# A nanobody against a Klebsiella FimD/PapC C-terminal domain

The target, from a Klebsiella FimD/PapC C-terminal domain-containing protein: MKISYQARQGYPLLITVTGAAHPLPFGTEVHDASGRTVGYVGQGGQIYARVEQVRGVLTVRAGEQSCRLAYVLSNGQAETLEQLSLRCE

The starting binder, a nanobody: QVQLVESGGGLVQAGGSLRLSCAASGYTISDLDMGWYRQAPGKERELVAGIYSDGSNTYYADSVKGRFTISRDNAKNTVYLQMNSLKPEDTAVYYCAAMDYGGFFNMYWGQGTQVTVSS

This is the structural model for those sequences.
Amino acid sequence: MKISYQARQGYPLLITVTGAAHPLPFGTEVHDASGRTVGYVGQGGQIYARVEQVRGVLTVRAGEQSCRLAYVLSNGQAETLEQLSLRCE
Amino acid sequence: QVQLVESGGGLVQAGGSLRLSCAASGYTISDLDMGWYRQAPGKERELVAGIYSDGSNTYYADSVKGRFTISRDNAKNTVYLQMNSLKPEDTAVYYCAAMDYGGFFNMYWGQGTQVTVSS
């Protein structure tokens, strides 16, 4: 198994966010449940994140807007980018 | 390895102006989205202004719109934040950051420069 020797640990995610009242500004930090920064909003409002668990909750706060994004990975392979569409709750 | 060095911070009276600079080395910023963040004591770091690699698209937090201007000079490999009409609530450490989408996504940070606005 070759998953564990990437320079950064975990599963890369590209997340399309739906249901946000306003587009998330690029550069906004994305936090996991422990409050650790695990990703950022990139161009086009998609989230680039790297997570260590195959399920969890991510939080994005931009001004007055806050999004809670619950995810479950289908493949769980670090070599494969997981592309998810998650609702801002 | 990308290195970002901020300068131009300092103490200024309310209503005054400062210009922050972020000089990059070890990488050419022409392909990078760049941003300025700030963190006041006891608060979460927040994005203040951003500029896309093409230079035509910018972002500003509502709290600084009309007062702050981000710009880039690719020939000097430098990003600027012009801060006008400064308020005490702008007091923070200001960080330059570069967003590199190569290989997935990397975020490079400067060391920060202190801005203090006295009333």

The site combined target strands bearing Pro12, Gly27, Glu29, Tyr40, Tyr48 and Arg61 with loops bearing Pro25, Phe26, Gln43 and Leu81. The binder's CDR1 and CDR2 loops gathered around target Phe26, while CDR3 covered target Tyr40 and Tyr48. From the binder's framework, Glu44 and Arg45 formed salt bridges with target Arg61 and Glu29, respectively. Numbering is sequential along each chain rather than by an antibody scheme.

All structures and binding effects were computed, not measured. Each variant was built on and compared with the reference, the best design up to that point.

## CDR3 and the target's tyrosines

The first swap was Tyr101Glu, in CDR3. The tyrosine lay against target Gly42, Gln43 and Tyr48 and hydrogen-bonded to the Gln43 backbone. With this swap, the reference was predicted to be roughly matched as a binder, and it stayed in place. The binder shifted, and Glu101 met target Tyr40 and Tyr48, with a backbone hydrogen bond to Tyr40. Contacts seemed to have been traded evenly.

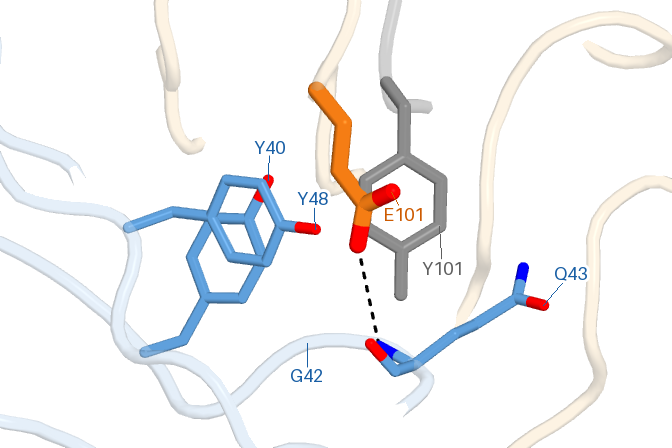
Tyr101Glu near target Tyr40, Gly42, Gln43 and Tyr48, with the old side chain gray, the new one orange and target residues blue. Throughout, dashed lines are the polar contacts of just the one model drawn; the text follows the consensus of the predictions, so the two can differ.

In Met34Leu + Phe104Val, the CDR1 methionine had only grazed target Phe26, whereas the CDR3 phenylalanine had rested on target Pro12 and Leu81. Introduced together, the swaps impaired predicted binding. No reliable binding position emerged. Valine may have been too short to replace the ring, but the two effects could not be separated.

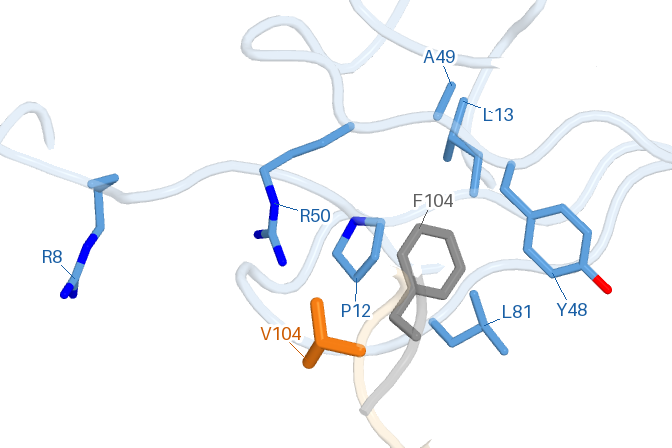
Phe104Val, with target Pro12, Leu13, Tyr48 and Leu81 among the residues shown.

Met107Tyr replaced a CDR3 side chain that leaned on target Tyr40. Carrying it, the modelled complex appeared less stable than the reference. Its geometry was uncertain, but a rigid ring plausibly fitted less well than methionine's flexible chain.

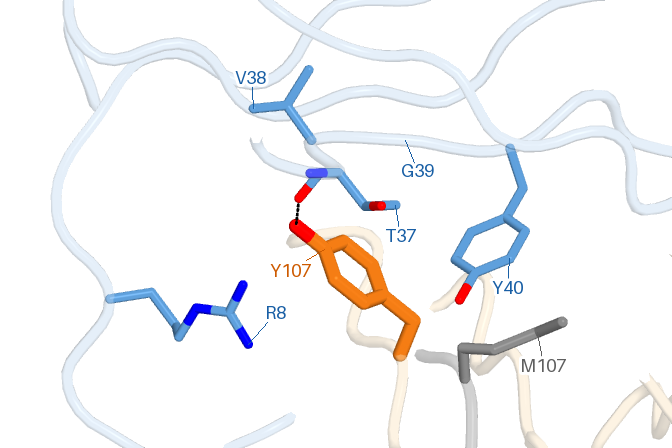
Met107Tyr near target Val38, Gly39 and Tyr40.

Phe105Ile changed the CDR3 residue touching both target Tyr40 and Tyr48. With isoleucine there, the reference was predicted to remain the better binder. The variant could not be placed with confidence. Isoleucine is hydrophobic too, so the missing feature was probably the broad aromatic face.

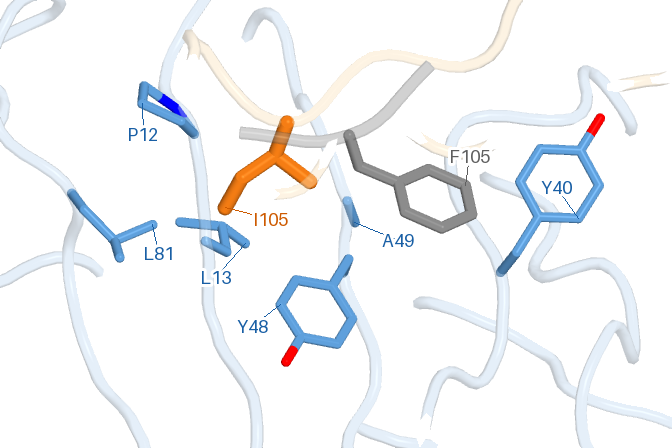
Phe105Ile beside target Tyr40 and Tyr48.

## CDR1 and CDR2 together with CDR3

Tyr52Glu + Phe105Leu removed a CDR2 ring lying against target Phe26 and Gln43, along with the ring between the target's tyrosines. This pair weakened predicted binding and gave no dependable arrangement. Losing the ring at 105 may again have mattered, although Glu52 could also have contributed.

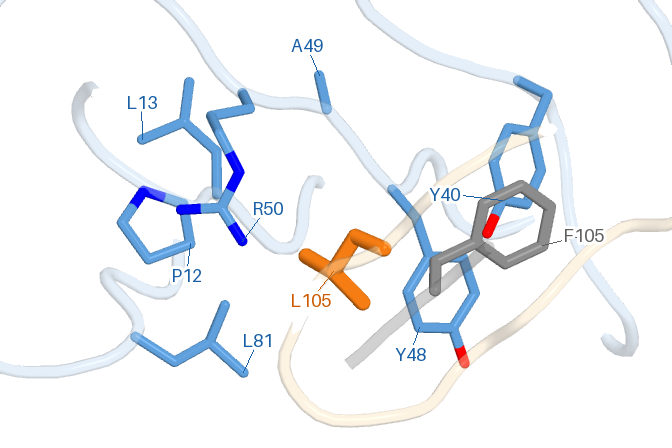
Phe105Leu, with target Pro12, Tyr40 and Tyr48 among its surroundings.

Ile51Trp + Asn106Gln altered two peripheral residues: Ile51 in CDR2 brushed target Phe26, and Asn106 in CDR3 brushed target Arg8. Carrying both swaps, the complex was computed to be less stable than the reference. Its structure was unresolved, and the old contacts offered little explanation. Bulky tryptophan might have disturbed the nanobody's own packing.

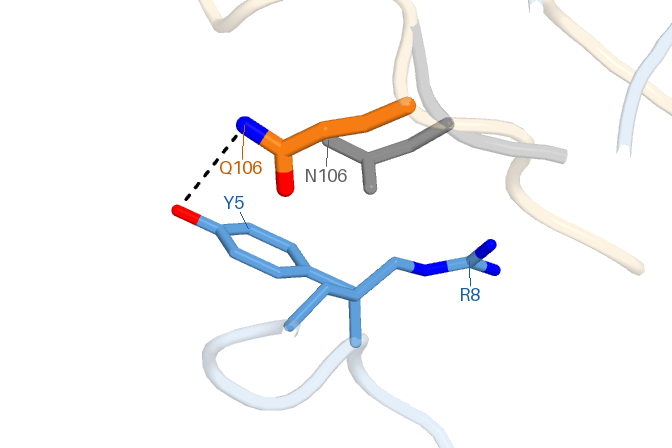
Asn106Gln near target Tyr5 and Arg8.

Next came Asp33Asn + Tyr101Glu. Asp33, in CDR1, touched target Phe26 and Gln43 and hydrogen-bonded to the latter, while Tyr101 held its original place by target Gly42, Gln43 and Tyr48. With these swaps, the reference was predicted to be outperformed, and the variant replaced it.

The binder settled differently. Asn33 kept the Phe26 contact and the Gln43 hydrogen bond, while Glu101 lay against target Tyr40 and Tyr48 and bonded to the Gln43 backbone. Binder Phe104 gained a backbone hydrogen bond to target Arg50, and Phe105 reached target Pro12 and Leu13. Since Tyr101Glu alone had been neutral, the gain apparently needed Asn33, alone or in combination. A neutral amide may have avoided repulsion between two nearby carboxylates on the binder.

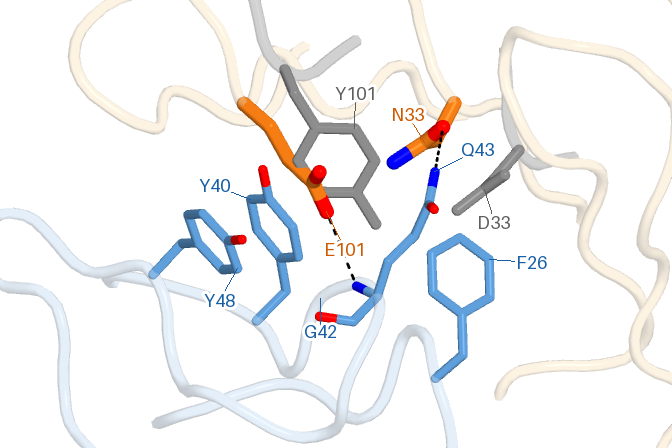
Asp33Asn + Tyr101Glu with target Phe26, Tyr40, Gly42, Gln43 and Tyr48.

## Beside target Phe26 and along the CDR3 edge

Tyr52Phe took the hydroxyl off the ring adjoining target Phe26 and Gln43. Introduced into this binder, it had essentially no effect on predicted binding and was not kept. Phe52 preserved both contacts, suggesting that the hydroxyl added little, although binder Leu47 lost touch with target Gly27.

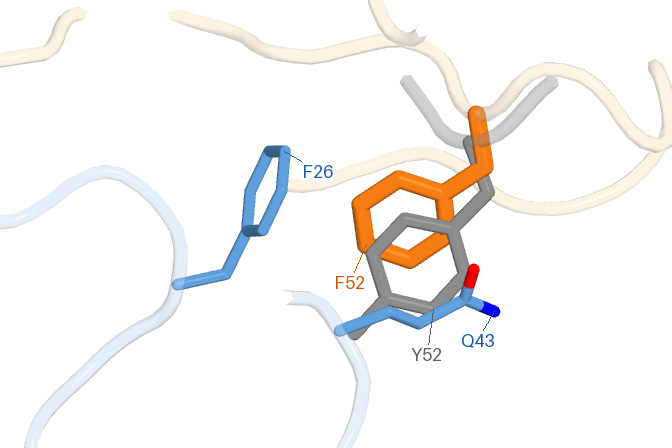
Tyr52Phe next to target Phe26 and Gln43.

Phe104Trp enlarged a ring that now met target Pro12 and Arg50, at a residue with a backbone hydrogen bond to Arg50. Carrying it, the modelled complex appeared about as stable as the reference, which was retained. Trp104 kept the Arg50 interactions but left Pro12, and binder Asp100 gained a backbone hydrogen bond to target Tyr40. A larger aromatic seemed acceptable without offering an advantage.

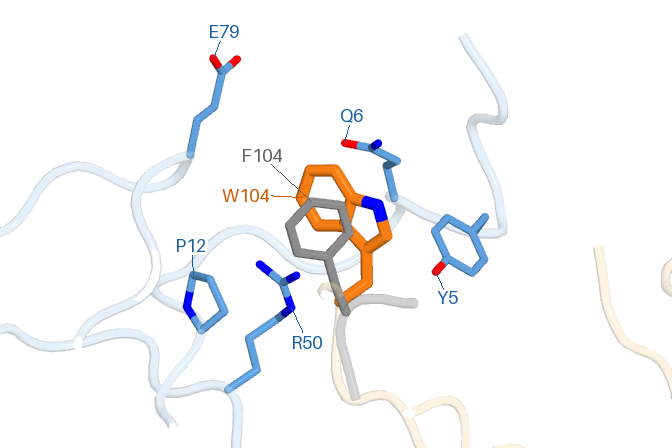
Phe104Trp, with target Pro12, Arg50 and Glu79 among the residues shown.

Asn106Thr changed a residue that by then only skimmed target Tyr40. With threonine there, the reference was predicted to be surpassed, and this variant took over. Thr106 itself made no lasting target contact, but the binder moved. Its Glu101 left target Tyr40 for Gly42 and Gln43 and gained a hydrogen bond to Tyr48, while Phe104 gave up its bond to target Arg50. The benefit was probably indirect, with the β-branched threonine favoring a different CDR3 shape.

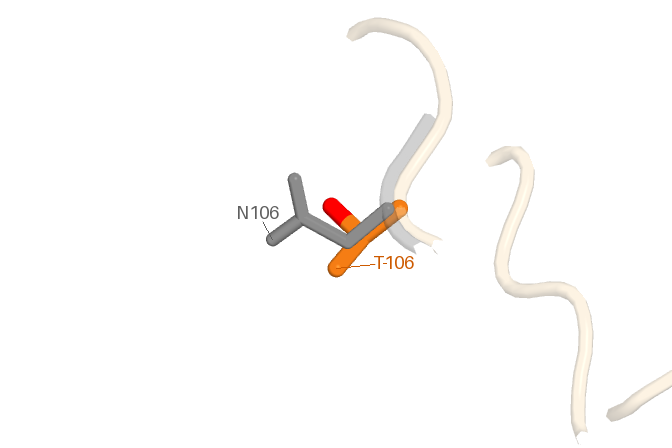
Asn106Thr, with the old binder laid onto the new pose and no target residue close enough to be drawn.

Tyr52Asp put a short acidic side chain in place of the ring against target Phe26 and Gln43. The swap improved predicted binding, giving a new reference. Asp52 touched only Phe26, and binder Glu101 lost its packing against target Tyr48 while keeping the hydrogen bond. These contacts did not explain the gain, but they suggested that position 52 needed no ring.

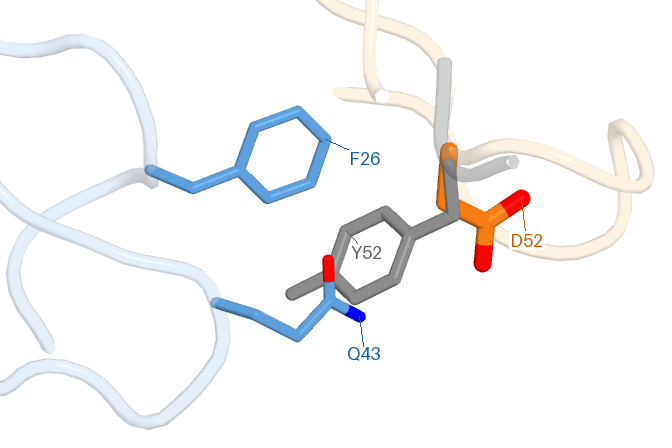
Tyr52Asp beside target Phe26 and Gln43.

## CDR3 across the site, with its neighboring loops

Met99Trp + Glu101Tyr changed two CDR3 residues. Met99 covered target Phe26 and Gly27, while Glu101 lay along target Gly42 and Gln43, hydrogen-bonding to the Gln43 backbone and to Tyr48. Carrying both swaps, the modelled complex appeared far less stable than the reference, and no credible arrangement was found. Tryptophan may have crowded the target's backbone. Tyr101 had been tolerated in the starting binder, but might no longer have suited the shifted interface.

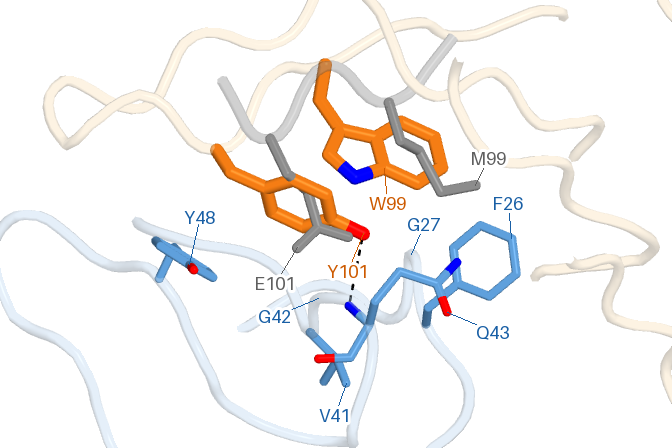
Met99Trp + Glu101Tyr near target Phe26, Gly27, Gly42, Gln43 and Tyr48.

Met107Leu returned to the methionine resting on target Tyr40. With leucine there, the reference was predicted to be by far the better binder. The variant had no trustworthy placement. Taken with Met107Tyr, this suggested that a slender, unbranched shape mattered more than hydrophobicity alone.

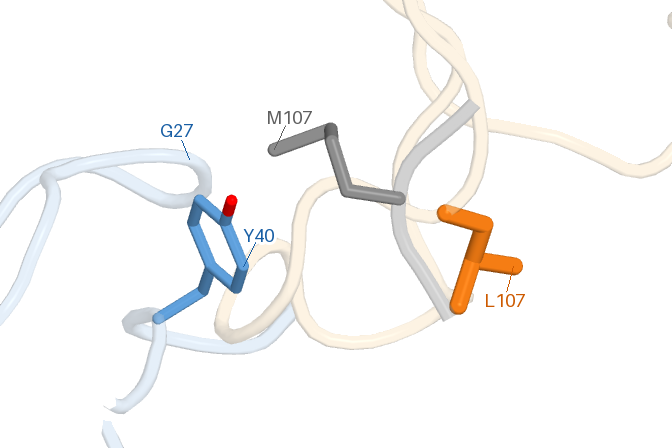
Met107Leu near target Gly27 and Tyr40, with the variant laid onto the earlier design's pose.

In Asp52Lys + Phe104Asn, the aspartate had touched target Phe26, and the phenylalanine had come to sit among target Pro12, Leu13, Tyr48 and Ala49. Together, the swaps impaired predicted binding. Lys52 still reached Phe26, but Asn104 held no steady contact, and binder Glu101 lost its hydrogen bond to target Tyr48. Vacating that largely hydrophobic patch was a likely cost, though the charge reversal at 52 was not tested separately.

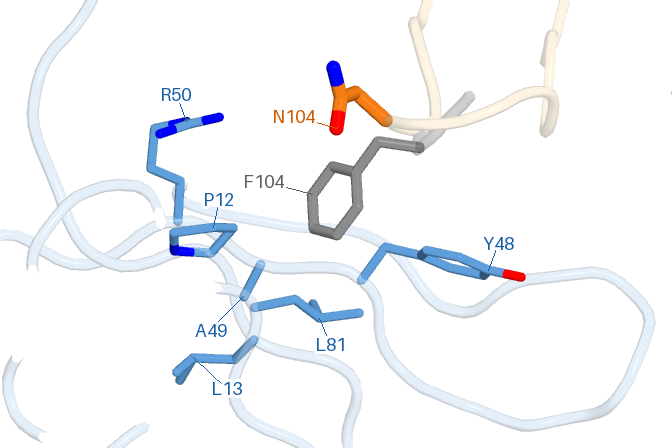
Phe104Asn, with target Pro12, Leu13, Tyr48 and Ala49 among the residues shown.

Tyr59Gln + Glu101Arg replaced the CDR2 ring on target Pro25 and the glutamate bonded to target Gln43 and Tyr48. Carrying these swaps, the complex was computed to be much less stable than the reference, and its geometry remained uncertain. Either change could have been responsible: glutamine offers proline no aromatic face, and arginine cannot accept hydrogen bonds through its side chain as glutamate does.

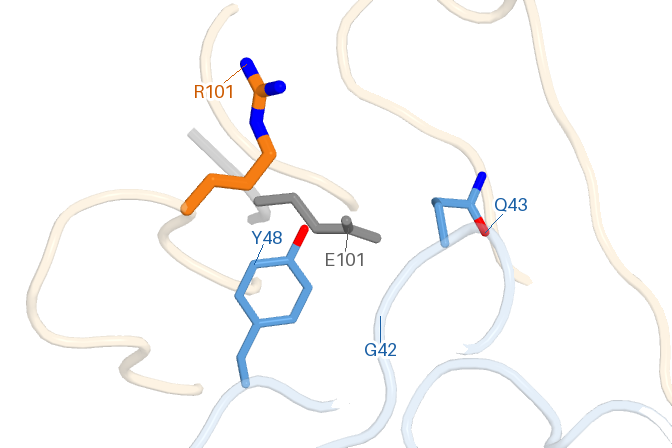
Glu101Arg beside target Gly42, Gln43 and Tyr48.

Phe105Ile was then tried on the current reference, where the ring spanned target Tyr40, Gly42 and Tyr48. With this swap, the reference was predicted to remain much the stronger binder. Ile105 reached both tyrosines but not Gly42. Binder Met99 moved from target Gly27 to Gly42, and Glu101 lost its bond to target Tyr48. The flat ring probably both filled this space and kept its neighbors in position.

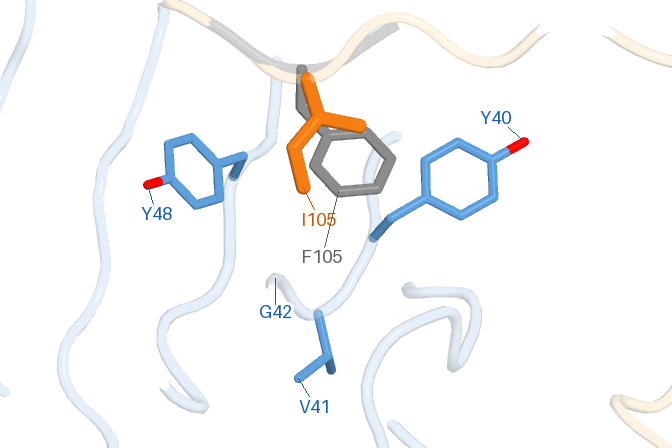
Phe105Ile among target Tyr40, Val41, Gly42 and Tyr48.

Asn33Tyr replaced the small amide that touched target Phe26 and hydrogen-bonded to Gln43. Once introduced, it sharply impaired predicted binding. Tyr33 contacted target Phe26, Gly27 and Gln43 but lacked the hydrogen bond. Binder Ser53 and Asn57 picked up contacts, yet Met99 left target Phe26 and Gly27 for Tyr40, and Phe105 lost target Gly42. The large ring seemed to make its contacts by displacing CDR3.

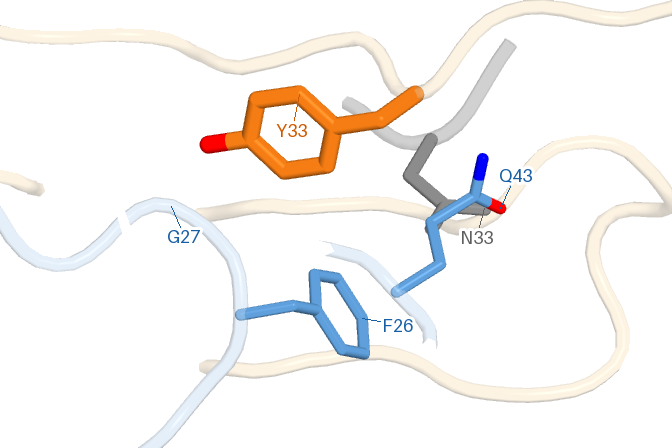
Asn33Tyr against target Phe26, Gly27 and Gln43.

Phe104Ile exchanged the ring amid target Pro12, Leu13, Tyr48 and Ala49 for a branched aliphatic group. Carrying it, the modelled complex appeared less stable than the reference. Ile104 merely grazed target Arg50, and the bond from binder Glu101 to target Tyr48 disappeared. Isoleucine probably lacked the reach and surface of an aromatic side chain.

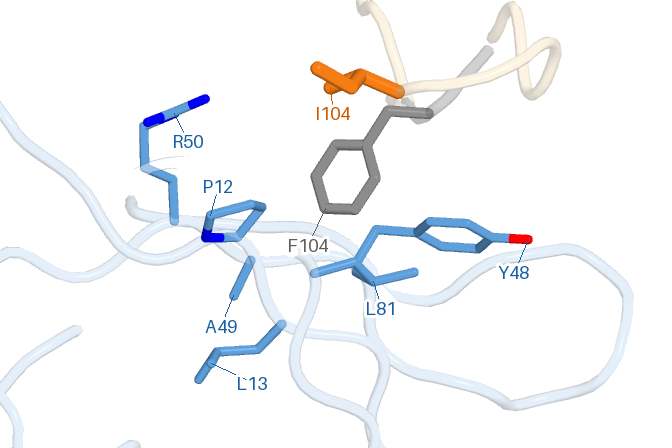
Phe104Ile, with target Pro12, Leu13, Tyr48, Ala49 and Arg50 among the residues shown.

## The whole interface

The best design carried Asp33Asn + Tyr52Asp + Tyr101Glu + Asn106Thr. It was predicted to bind far better than the starting nanobody, through a confidently modelled interface.

Its sequence: QVQLVESGGGLVQAGGSLRLSCAASGYTISDLNMGWYRQAPGKERELVAGIDSDGSNTYYADSVKGRFTISRDNAKNTVYLQMNSLKPEDTAVYYCAAMDEGGFFTMYWGQGTQVTVSS

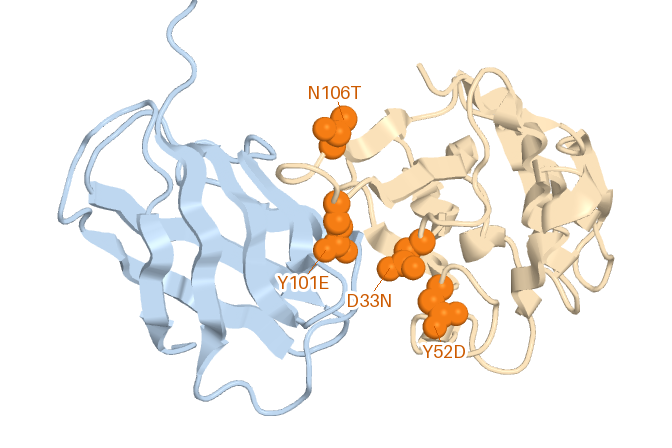
The final complex, with the target pale blue, the binder pale orange and side chains that differ from the start as orange spheres.

The predictions favored a CDR3 with phenylalanine at 105 against target Tyr40, Gly42 and Tyr48, and an aromatic at 104 toward target Pro12 and Leu13. Methionine was preferred at 107, against target Tyr40. Around target Phe26 and Gln43, the favored binder residues were small and polar, Asn33 and Asp52. Glu101, adopted alongside Asn33, supplied hydrogen bonds to target Gln43 and Tyr48, and Thr106 apparently helped by shaping the loop.

Binder Met99 on target Phe26 and Gly27, and Tyr59 on target Pro25, also carried the modelled interface, though neither was changed alone. The framework completed it with the Glu44 and Arg45 salt bridges, a hydrogen bond from Tyr37 to the target's Gly27 backbone, and Trp109 against target Glu29 and Tyr40.

The predictions argued against branched aliphatic residues at 104 and 105, leucine or tyrosine at 107, and a bulky ring at 33. Less certainly, because they came in pairs, they also disfavored tryptophan at 99, glutamine at 59 and positive charges at 52 and 101.